Scientist: The target is an acyl-CoA thioester hydrolase from Actinomycetes, possibly one domain of it: MTELPRRDPESGLPFAEVTRRIEWSDTDASGHHHNSVVWRFVESCEAQLFRELGYLESYFNGAPRVHQTVDYENKLYFGQNTTTKVGLTKVGNSSLSFWFELWGEEQGDRPRRRAASGRFVTVHVAQGTETAIPWPDDLRQALLGTATSD

The starting binder is this nanobody: EVQLVESGGGLVQPGGSLRLSCAASGFTDSIVFMSWVRQAPGKGLEWVATIFLDDGGTDYVDSVKGRFTISRDNAKKSLYLQMNSLRAEDTAVYYCAAFDEGLIGKILPYAYRGQGTLVTVSS

Co-folded model of the target and the binder:
């Protein structure tokens, strides 16, 4: 039985996955996914990660992005199942650094291929300010896998 | 007293190369990433490249991939941008920027940047 969130065995850092299907509203007039789909799916998976950690509200109460990049690699099509992965590369004192991948799953003759990948960084800020503050100790311990209670 | 000082700009022909440098001082040991951004005449700021200090990972805007290389010198806290195969559309003032999670202050993108160095690509 796999404990959630799953963790990269080398770094010990957590990651999450979300599977969802490309719907008609996700496509443009050409029948291919809109570029905005990538960030919507990544943000949904980011939320899933912090839901699995038990810190969804704590995290999203002041974690603006200060850097984000995406490589658009392959197209996604209406009806295609997708898997989004979001994980950490670094737990900073006041920042978190992430990697992400978006995969289009096998569909008919179309093989499984990565549609997009990238990185982003969020910063913990005091509510209603633009001032960086440290992450709460319990959130930091949960991210690093050193939390003391069940 | 946070300071970033860019240098290495100049006039170069299309297809030529330049190497930009950025000297950083006053930052803490908690710099998360450093970036180059540029501003072409009459345009807004455009992000060019980023290097992450934790793993040395790099990201580039599509228009410069394969031509520009961002790097840094850990000992000197210096940032570099090697620009090859320059094109007229690369003409801009180039700024070095850093995000340091240990500084008290604004977190807005590129809040800490220098005064810039001008690159002109012209025949």
């Amino acid at each position: 039985m796999t404990e959630l969130p799953r963790r990269d065995p080398e770094s010990g850092l957590p990651f999450a996955e979300v599977t969802r299907r490309i719907e008609w509203s996700d496509t443009d007039a050409s029948g291919h996914h809109h570029n905005s789909v990538v960030w919507r799916f990544v943000e949904s998976c980011e939320a899933q990660l912090f839901r699995e950690l038990g810190y969804l509200e704590s995290y999203f109460n002041g974690a603006p992005r200060v850097h984000q990049t995406v490589d658009y690699e392959n197209k996604l099509y209406f009806g295609q199942n997708t898997t989004t992965k979001v994980g950490l590369t670094k737990v900073g004192n006041s920042s978190l650094s992430f990697w992400f991948e978006l995969w289009g799953e096998e569909q008919g003759d179309r093989p499984r291929r990565r549609a997009a990948s990238g990185r982003f960084v969020t910063v913990h800020v005091a509510q209603g300010t633009e001032t960086a503050i440290p992450w709460p100790d319990d959130l930091r311990q949960a991210l690093l896998g050193t939390a003391t209670s069940d | 007293e946070v300071q970033l000082v860019e240098s290495g700009g100049g006039l170069v022909q299309p297809g030529g190369s330049l190497r930009l440098s950025c000297a950083a001082s006053g930052f803490t040991d908690s710099i998360v990433f450093m970036s180059w951004v540029r501003q072409a005449p009459g345009k807004g700021l455009e992000w060019v490249a980023t290097i992450f200090l934790d793993d040395g990972g790099t990201d580039y805007v599509d228009s410069v991939k394969g031509r520009f290389t961002i790097s840094r010198d850990n000992a000197k806290k210096s940032l570099y941008l090697q620009m090859n195969s320059l094109r007229a559309e690369d003409t801009a003032v180039y700024y070095c920027a850093a995000f340091d999670e240990g500084l008290i202050g604004k977190i807005l993108p590129y809040a800490y940047r220098g005064q810039g160095t001008l690159v002109t690509v012209s025949s």

How does it sit?

Colleague: It lies across the target's strands and neighbouring loops. Numbering sequentially along each chain, without an antibody scheme, binder F33, W47, T50 and F52 surround target H67. In CDR2, D54 and D55 form salt bridges with target R119. In CDR3, F99 rests on target V66 and V123, E101 meets target G92 to S95, and I107 and L108 reach target E130. These structures and all the binding outcomes are computed, not measured.

Scientist: Would mutating the binder from I to Q at position 107 hurt how it sticks?

Colleague: No, the prediction shows no real effect. I107 lies against target P64, V125, E130 and A132, with a backbone hydrogen bond to E130. Q107 only grazes E130, while binder F99 gains contact with target S95. The isoleucine contacts seem dispensable. The starting design remains the parent sequence, the best so far, on which each variant is built.

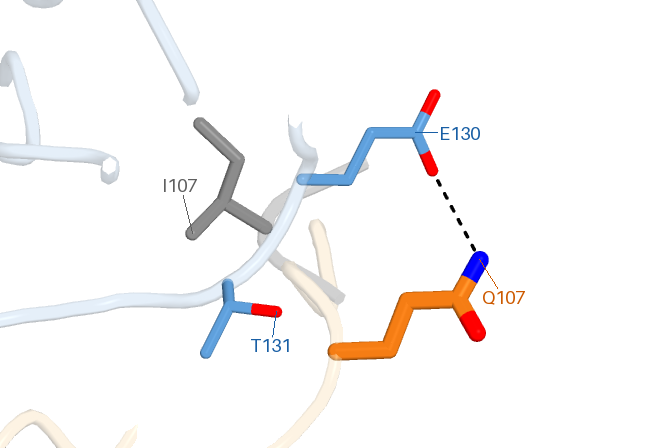
I to Q at position 107 near target E130 and T131, with the old binder laid onto the new pose, the old side chain gray, the new orange and target residues blue. Here and below, any dashes link polar atoms that lie close in one sampled model; only those that persist from model to model count as bonds in the text.

Scientist: Is the variant with V to L at position 32 predicted to be the better binder?

Colleague: No, predicted worse. V32 lightly touches target S95, S97 and V121, whereas the longer leucine contacts target K90. Target R119 also trades its salt bridge with binder D54 for one with D59. These shifts don't clearly explain the decline.

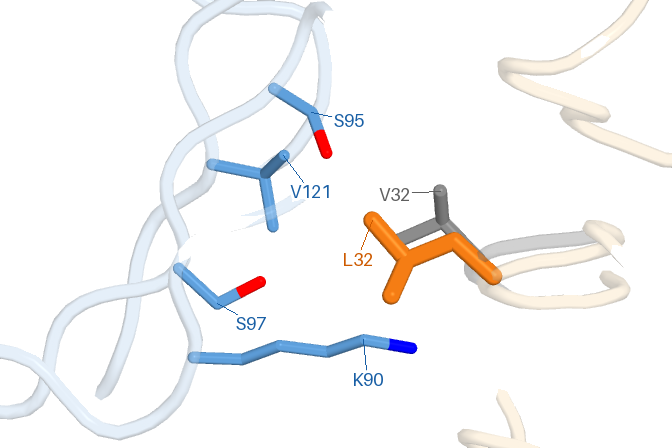
V to L at position 32, with target K90, S95, S97 and V121.

Scientist: Take S to N at position 30, K to T at 106 and L to G at 108 together: stronger or weaker binding?

Colleague: Neither; predicted about equal. Position 30 has no lasting contact either way, and both residues at 106 skim target E130. L108 packs against target E130, while G108 just brushes target V66. The original side chains probably contribute little, and the parent sequence stays.

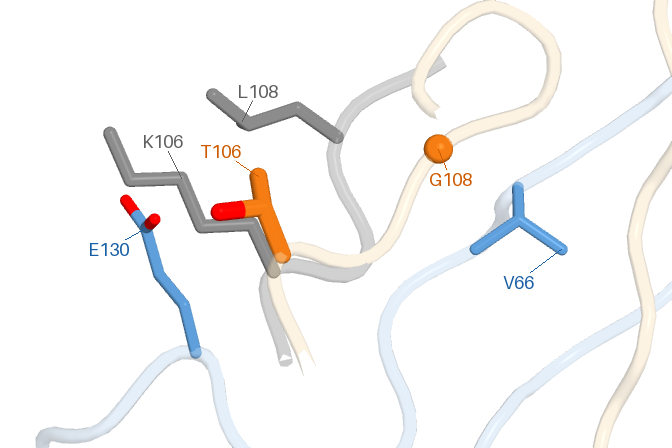
L to G at position 108 and K to T at 106, with target V66 and E130.

Scientist: Up, down or flat: how does D to Q at position 55 affect binding?

Colleague: Flat, as modelled. Neutral glutamine gives up the salt bridge to target R119 and hardly reaches target T89. Binder D54 loses its bridge too, but binder D59 now pairs with R119 and hydrogen-bonds to target H67, which may compensate. The mutation isn't kept.

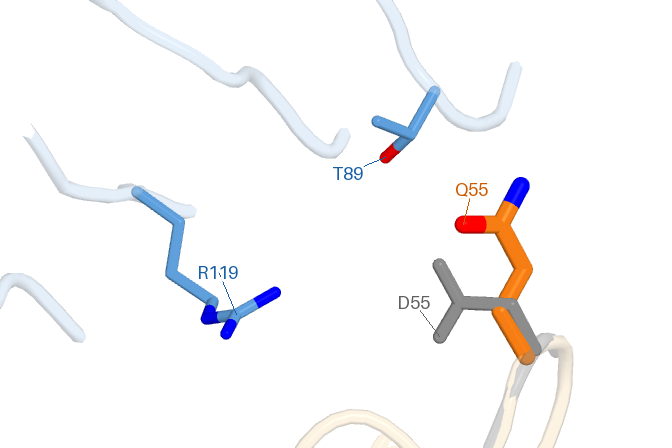
D to Q at position 55, with target T89 and R119.

Scientist: Would D to S at position 54 hurt binding?

Colleague: No, it's predicted to help, actually. Serine keeps the contact with target K90 and loses the salt bridge to target R119. A small, neutral polar group may be cheaper to strip of water here, though the contacts alone don't explain the gain. This variant becomes the parent sequence.

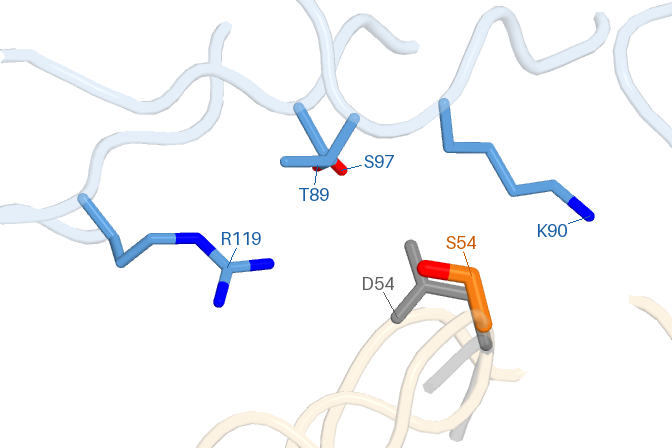
D to S at position 54, with target T89, K90, S97 and R119.

Scientist: Does E to S at position 101 make a better binder?

Colleague: No, predicted far worse. E101 hydrogen-bonds to the backbone of target N93, S94 and S95, and to both serine side chains. With S101, the binder has no reliable placement. Serine is probably too short to reach into that turn as the glutamate carboxylate does.

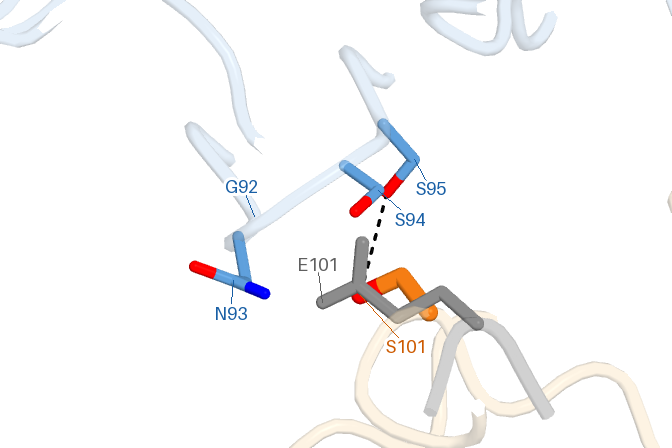
E to S at position 101, with target G92, N93, S94 and S95.

Scientist: Pick the word for F to S at position 99: stronger or weaker?

Colleague: Much weaker, in the prediction. F99 covers target V66 and V123, and the serine variant finds no convincing way to sit. A small hydroxyl group presumably cannot replace a broad, nonpolar ring against those valines.

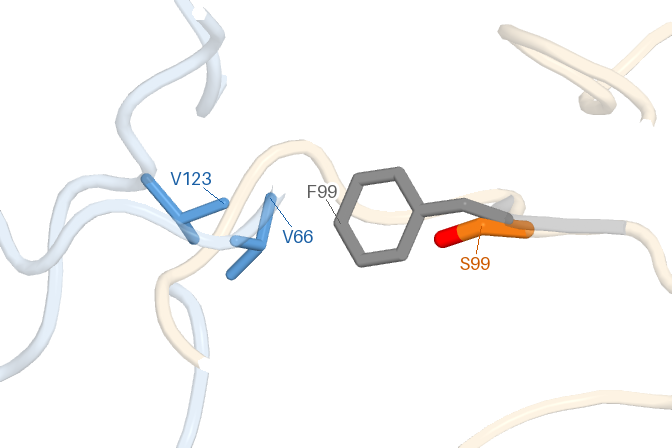
F to S at position 99, laid onto the earlier pose, with target V66 and V123.

Scientist: Up, down or flat for F to G at position 33, T to L at 50 and E to R at 101?

Colleague: Predicted sharply down. In the parent sequence, F33 contacts target H67 and V121, T50 also meets H67, and E101 holds the target turn. The variant's placement is uncertain. Losing a ring, adding bulk and reversing a charge could each contribute.

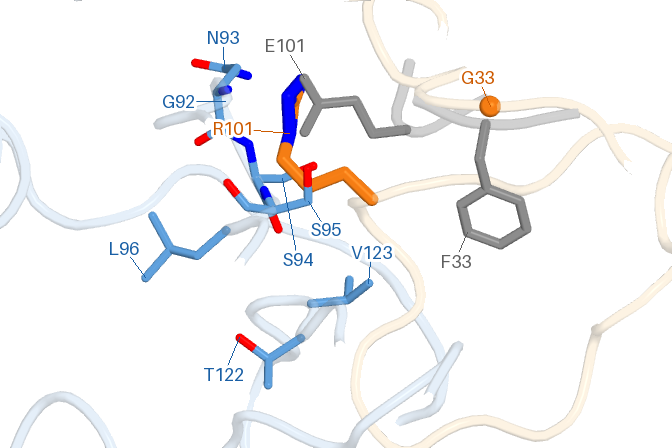
E to R at position 101 and F to G at 33, laid onto the earlier pose, with target G92 to L96 and V123.

Scientist: Would E to V at position 101 hurt how the binder sticks?

Colleague: Yes, it's predicted to hurt badly, and no dependable complex emerges. Valine's side chain cannot make glutamate's hydrogen bonds to target N93, S94 and S95, so nonpolar packing seems a poor substitute.

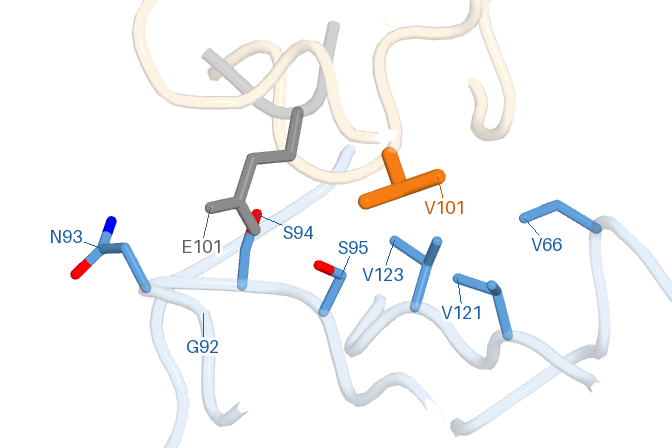
E to V at position 101, laid onto the earlier pose, with target G92 to S95 and V123.

Scientist: Is the variant with F to E at position 52, F to M at 99 and P to V at 109 the better binder?

Colleague: No, predicted much worse, with no settled binding arrangement. F52 lies against target H67, R119 and V121, while F99 and P109 both touch target V66. Trading two aromatic rings for a charge and a flexible chain may undermine that packing, but no single mutation can be blamed.

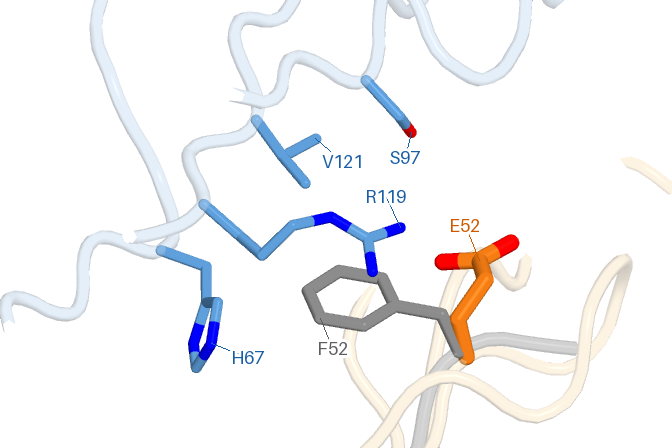
F to E at position 52, laid onto the earlier pose, with target H67, S97, R119 and V121.

Scientist: Stronger or weaker with D to N at position 59?

Colleague: Stronger, as predicted. Both side chains touch and hydrogen-bond to target T69, and binder T50 gains a hydrogen bond to target H67. The similarly sized, neutral amide may let this region settle more favorably. N59 joins S54 in the parent sequence.

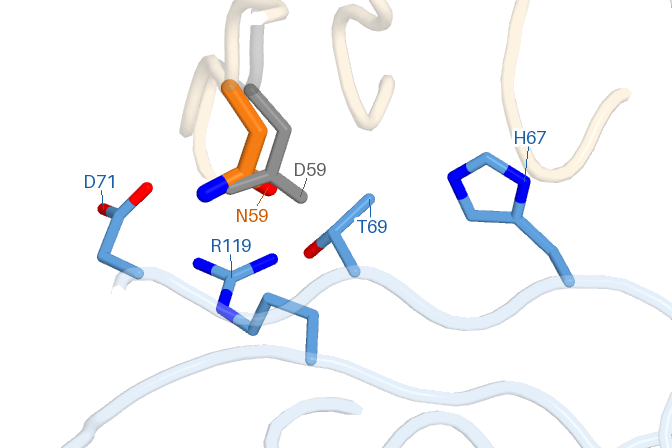
D to N at position 59, with target H67, T69, D71 and R119.

Scientist: Up, down or flat for E to R at position 101 alone?

Colleague: Far down, in the prediction, and the binder can't be placed with confidence. The target backbone from N93 to S95 probably offers donors to glutamate's carboxylate. Arginine is longer, positive and itself a donor, so it seems ill suited.

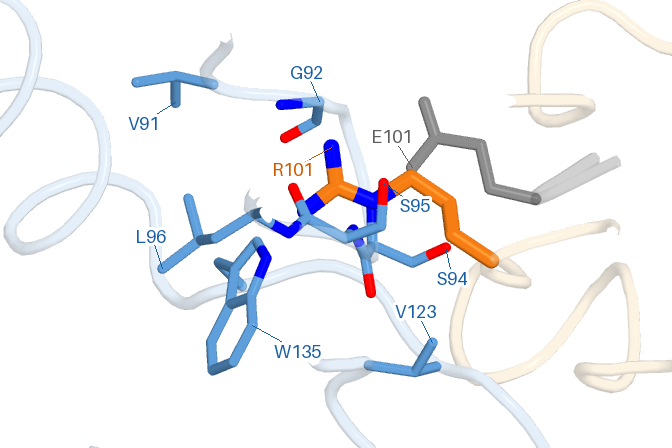
E to R at position 101, laid onto the earlier pose, with target G92, S94, S95 and W135.

Scientist: Would V to Y at position 32, F to K at 33 and E to T at 101 hurt?

Colleague: Yes, they're predicted to hurt greatly, leaving no trustworthy pose. V32 and F33 both rest on target V121, where extra bulk and a charge may fit poorly. Yet losing E101's bonds to the target turn could suffice, given the single mutations there.

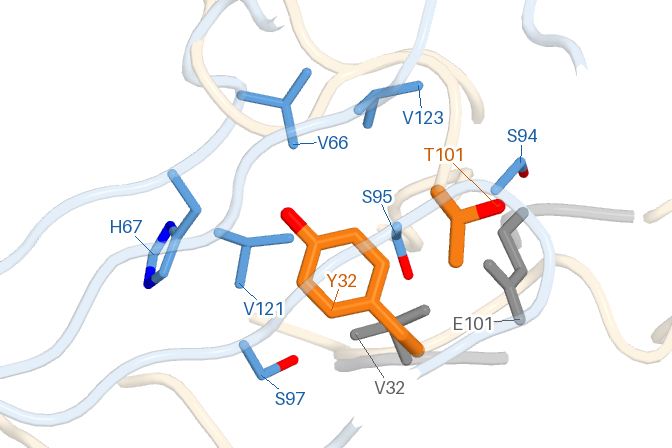
E to T at position 101 and V to Y at 32, laid onto the earlier pose, with target H67, S94, S95 and V121.

Scientist: Is the variant with G to R at position 57, N to D at 59 and I to F at 107 the better binder?

Colleague: Yes, predicted better. G57 scarcely reaches target R119, whereas R57 lies along target S117, G118 and R119 and hydrogen-bonds to S117's backbone and side chain, despite the positive charge nearby. Restored D59 keeps the bond to target T69. F107 retains target V66, V125 and E130, loses A132, and adds P64 and V123, a largely nonpolar surface suited to a ring.

Binder F52 also gains contact with target T69 and V121, and binder S54 hydrogen-bonds to target T89. The credit can't be divided, and all three mutations enter the parent sequence.

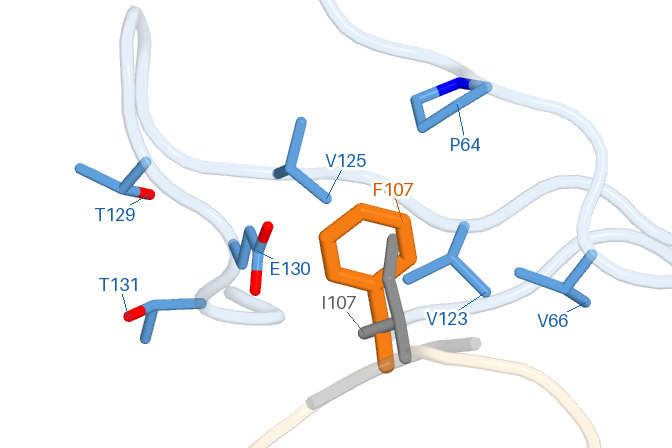
I to F at position 107, with target P64, V66, V123, V125 and E130.

Scientist: Stronger or weaker with F to N at position 33, E to F at 101 and F to Y at 107?

Colleague: Predicted much weaker, with no clear docking position. The variant removes the ring against target H67 and V121 and the carboxylate at the target turn, and adds a hydroxyl to the ring beside the target valines. Losing E101 may be enough, so tyrosine's own effect is unknown.

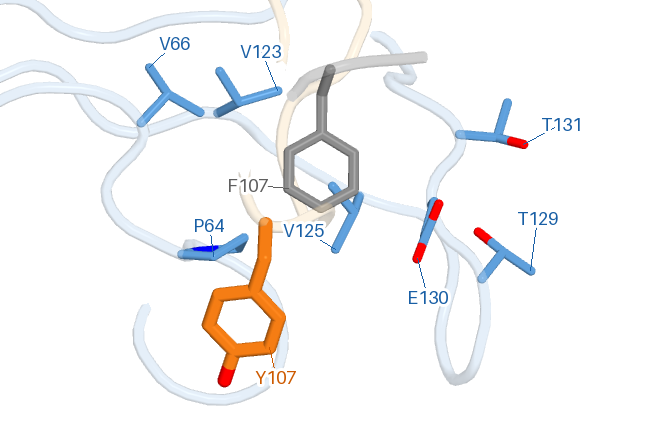
F to Y at position 107, laid onto the earlier pose, with target P64, V66, V123 and V125.

Scientist: Up, down or flat for R to W at position 57?

Colleague: Steeply down, as computed. Tryptophan still covers target S117, G118 and R119, but the hydrogen bonds to S117 vanish, as does binder D59's bond to target T69. That suggests polar bonding matters more than bulk here.

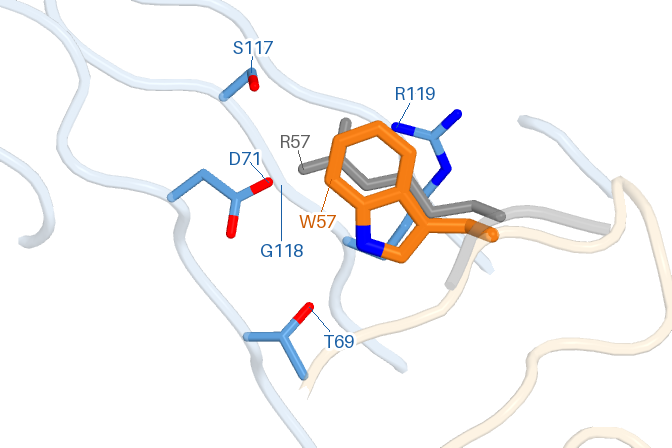
R to W at position 57, with target T69, S117, G118 and R119.

Scientist: Would F to L at position 99 hurt binding?

Colleague: Yes, it's predicted to hurt a lot. Where F99 packs against target V66 and V123, leucine only brushes them and V121. Binder G105 gains a backbone hydrogen bond with target A132, but S54 loses target T89's hydrogen bond and K90's contact, and R57 loses packing against target S117. Being hydrophobic seems insufficient without the ring's reach.

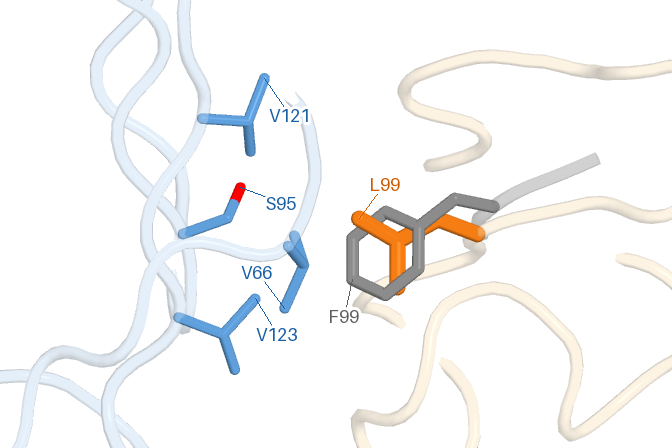
F to L at position 99, with target V66, S95, V121 and V123.

Scientist: Is the variant with S to R at position 54 the better binder?

Colleague: No, predicted far worse. Arginine still touches target K90 but loses serine's hydrogen bond and packing with target T89. Binder F52 loses target V121, although binder I104 gains target A132. A long, positive side chain probably sits poorly beside the target lysine.

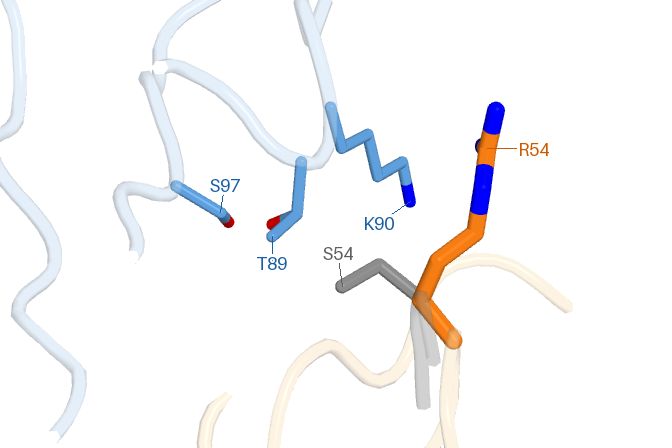
S to R at position 54, with target T89, K90 and S97.

Scientist: Which design comes out best overall?

Colleague: The one carrying D to S at position 54, G to R at 57 and I to F at 107, with position 59 back at D. It has a confidently modelled interface and is predicted to bind far better than the start: EVQLVESGGGLVQPGGSLRLSCAASGFTDSIVFMSWVRQAPGKGLEWVATIFLSDGRTDYVDSVKGRFTISRDNAKKSLYLQMNSLRAEDTAVYYCAAFDEGLIGKFLPYAYRGQGTLVTVSS

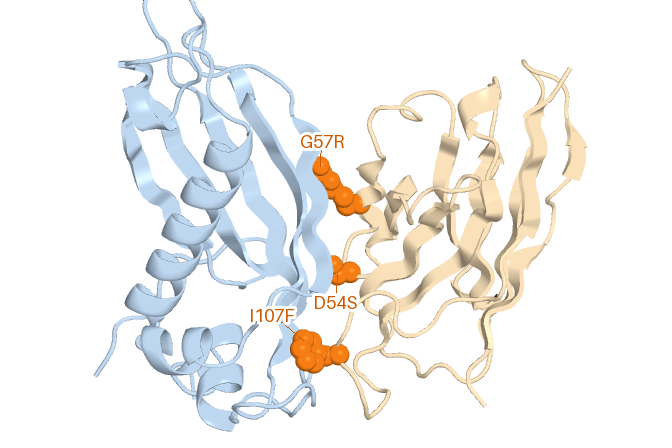
The whole final complex, with the target pale blue, the binder pale orange and side chains that differ from the start as orange spheres.

Scientist: So what does this target want from a binder?

Colleague: The predictions favor glutamate at binder position 101, bonding to target N93 to S95, and phenylalanine at 99, covering target V66 and V123. The best design also keeps F33 and F52 against target H67 and V121 and sets F107 on the nonpolar patch, though those phenylalanines are only assessed alongside other mutations.

In CDR2, they favor a small polar residue at 54, a long hydrogen-bond donor at 57 reaching target S117, and D or N at 59 bonding to target T69. Individual salt bridges to target R119 appear negotiable. They argue against replacing E101, shrinking F99, or introducing leucine at 32, arginine at 54 or tryptophan at 57.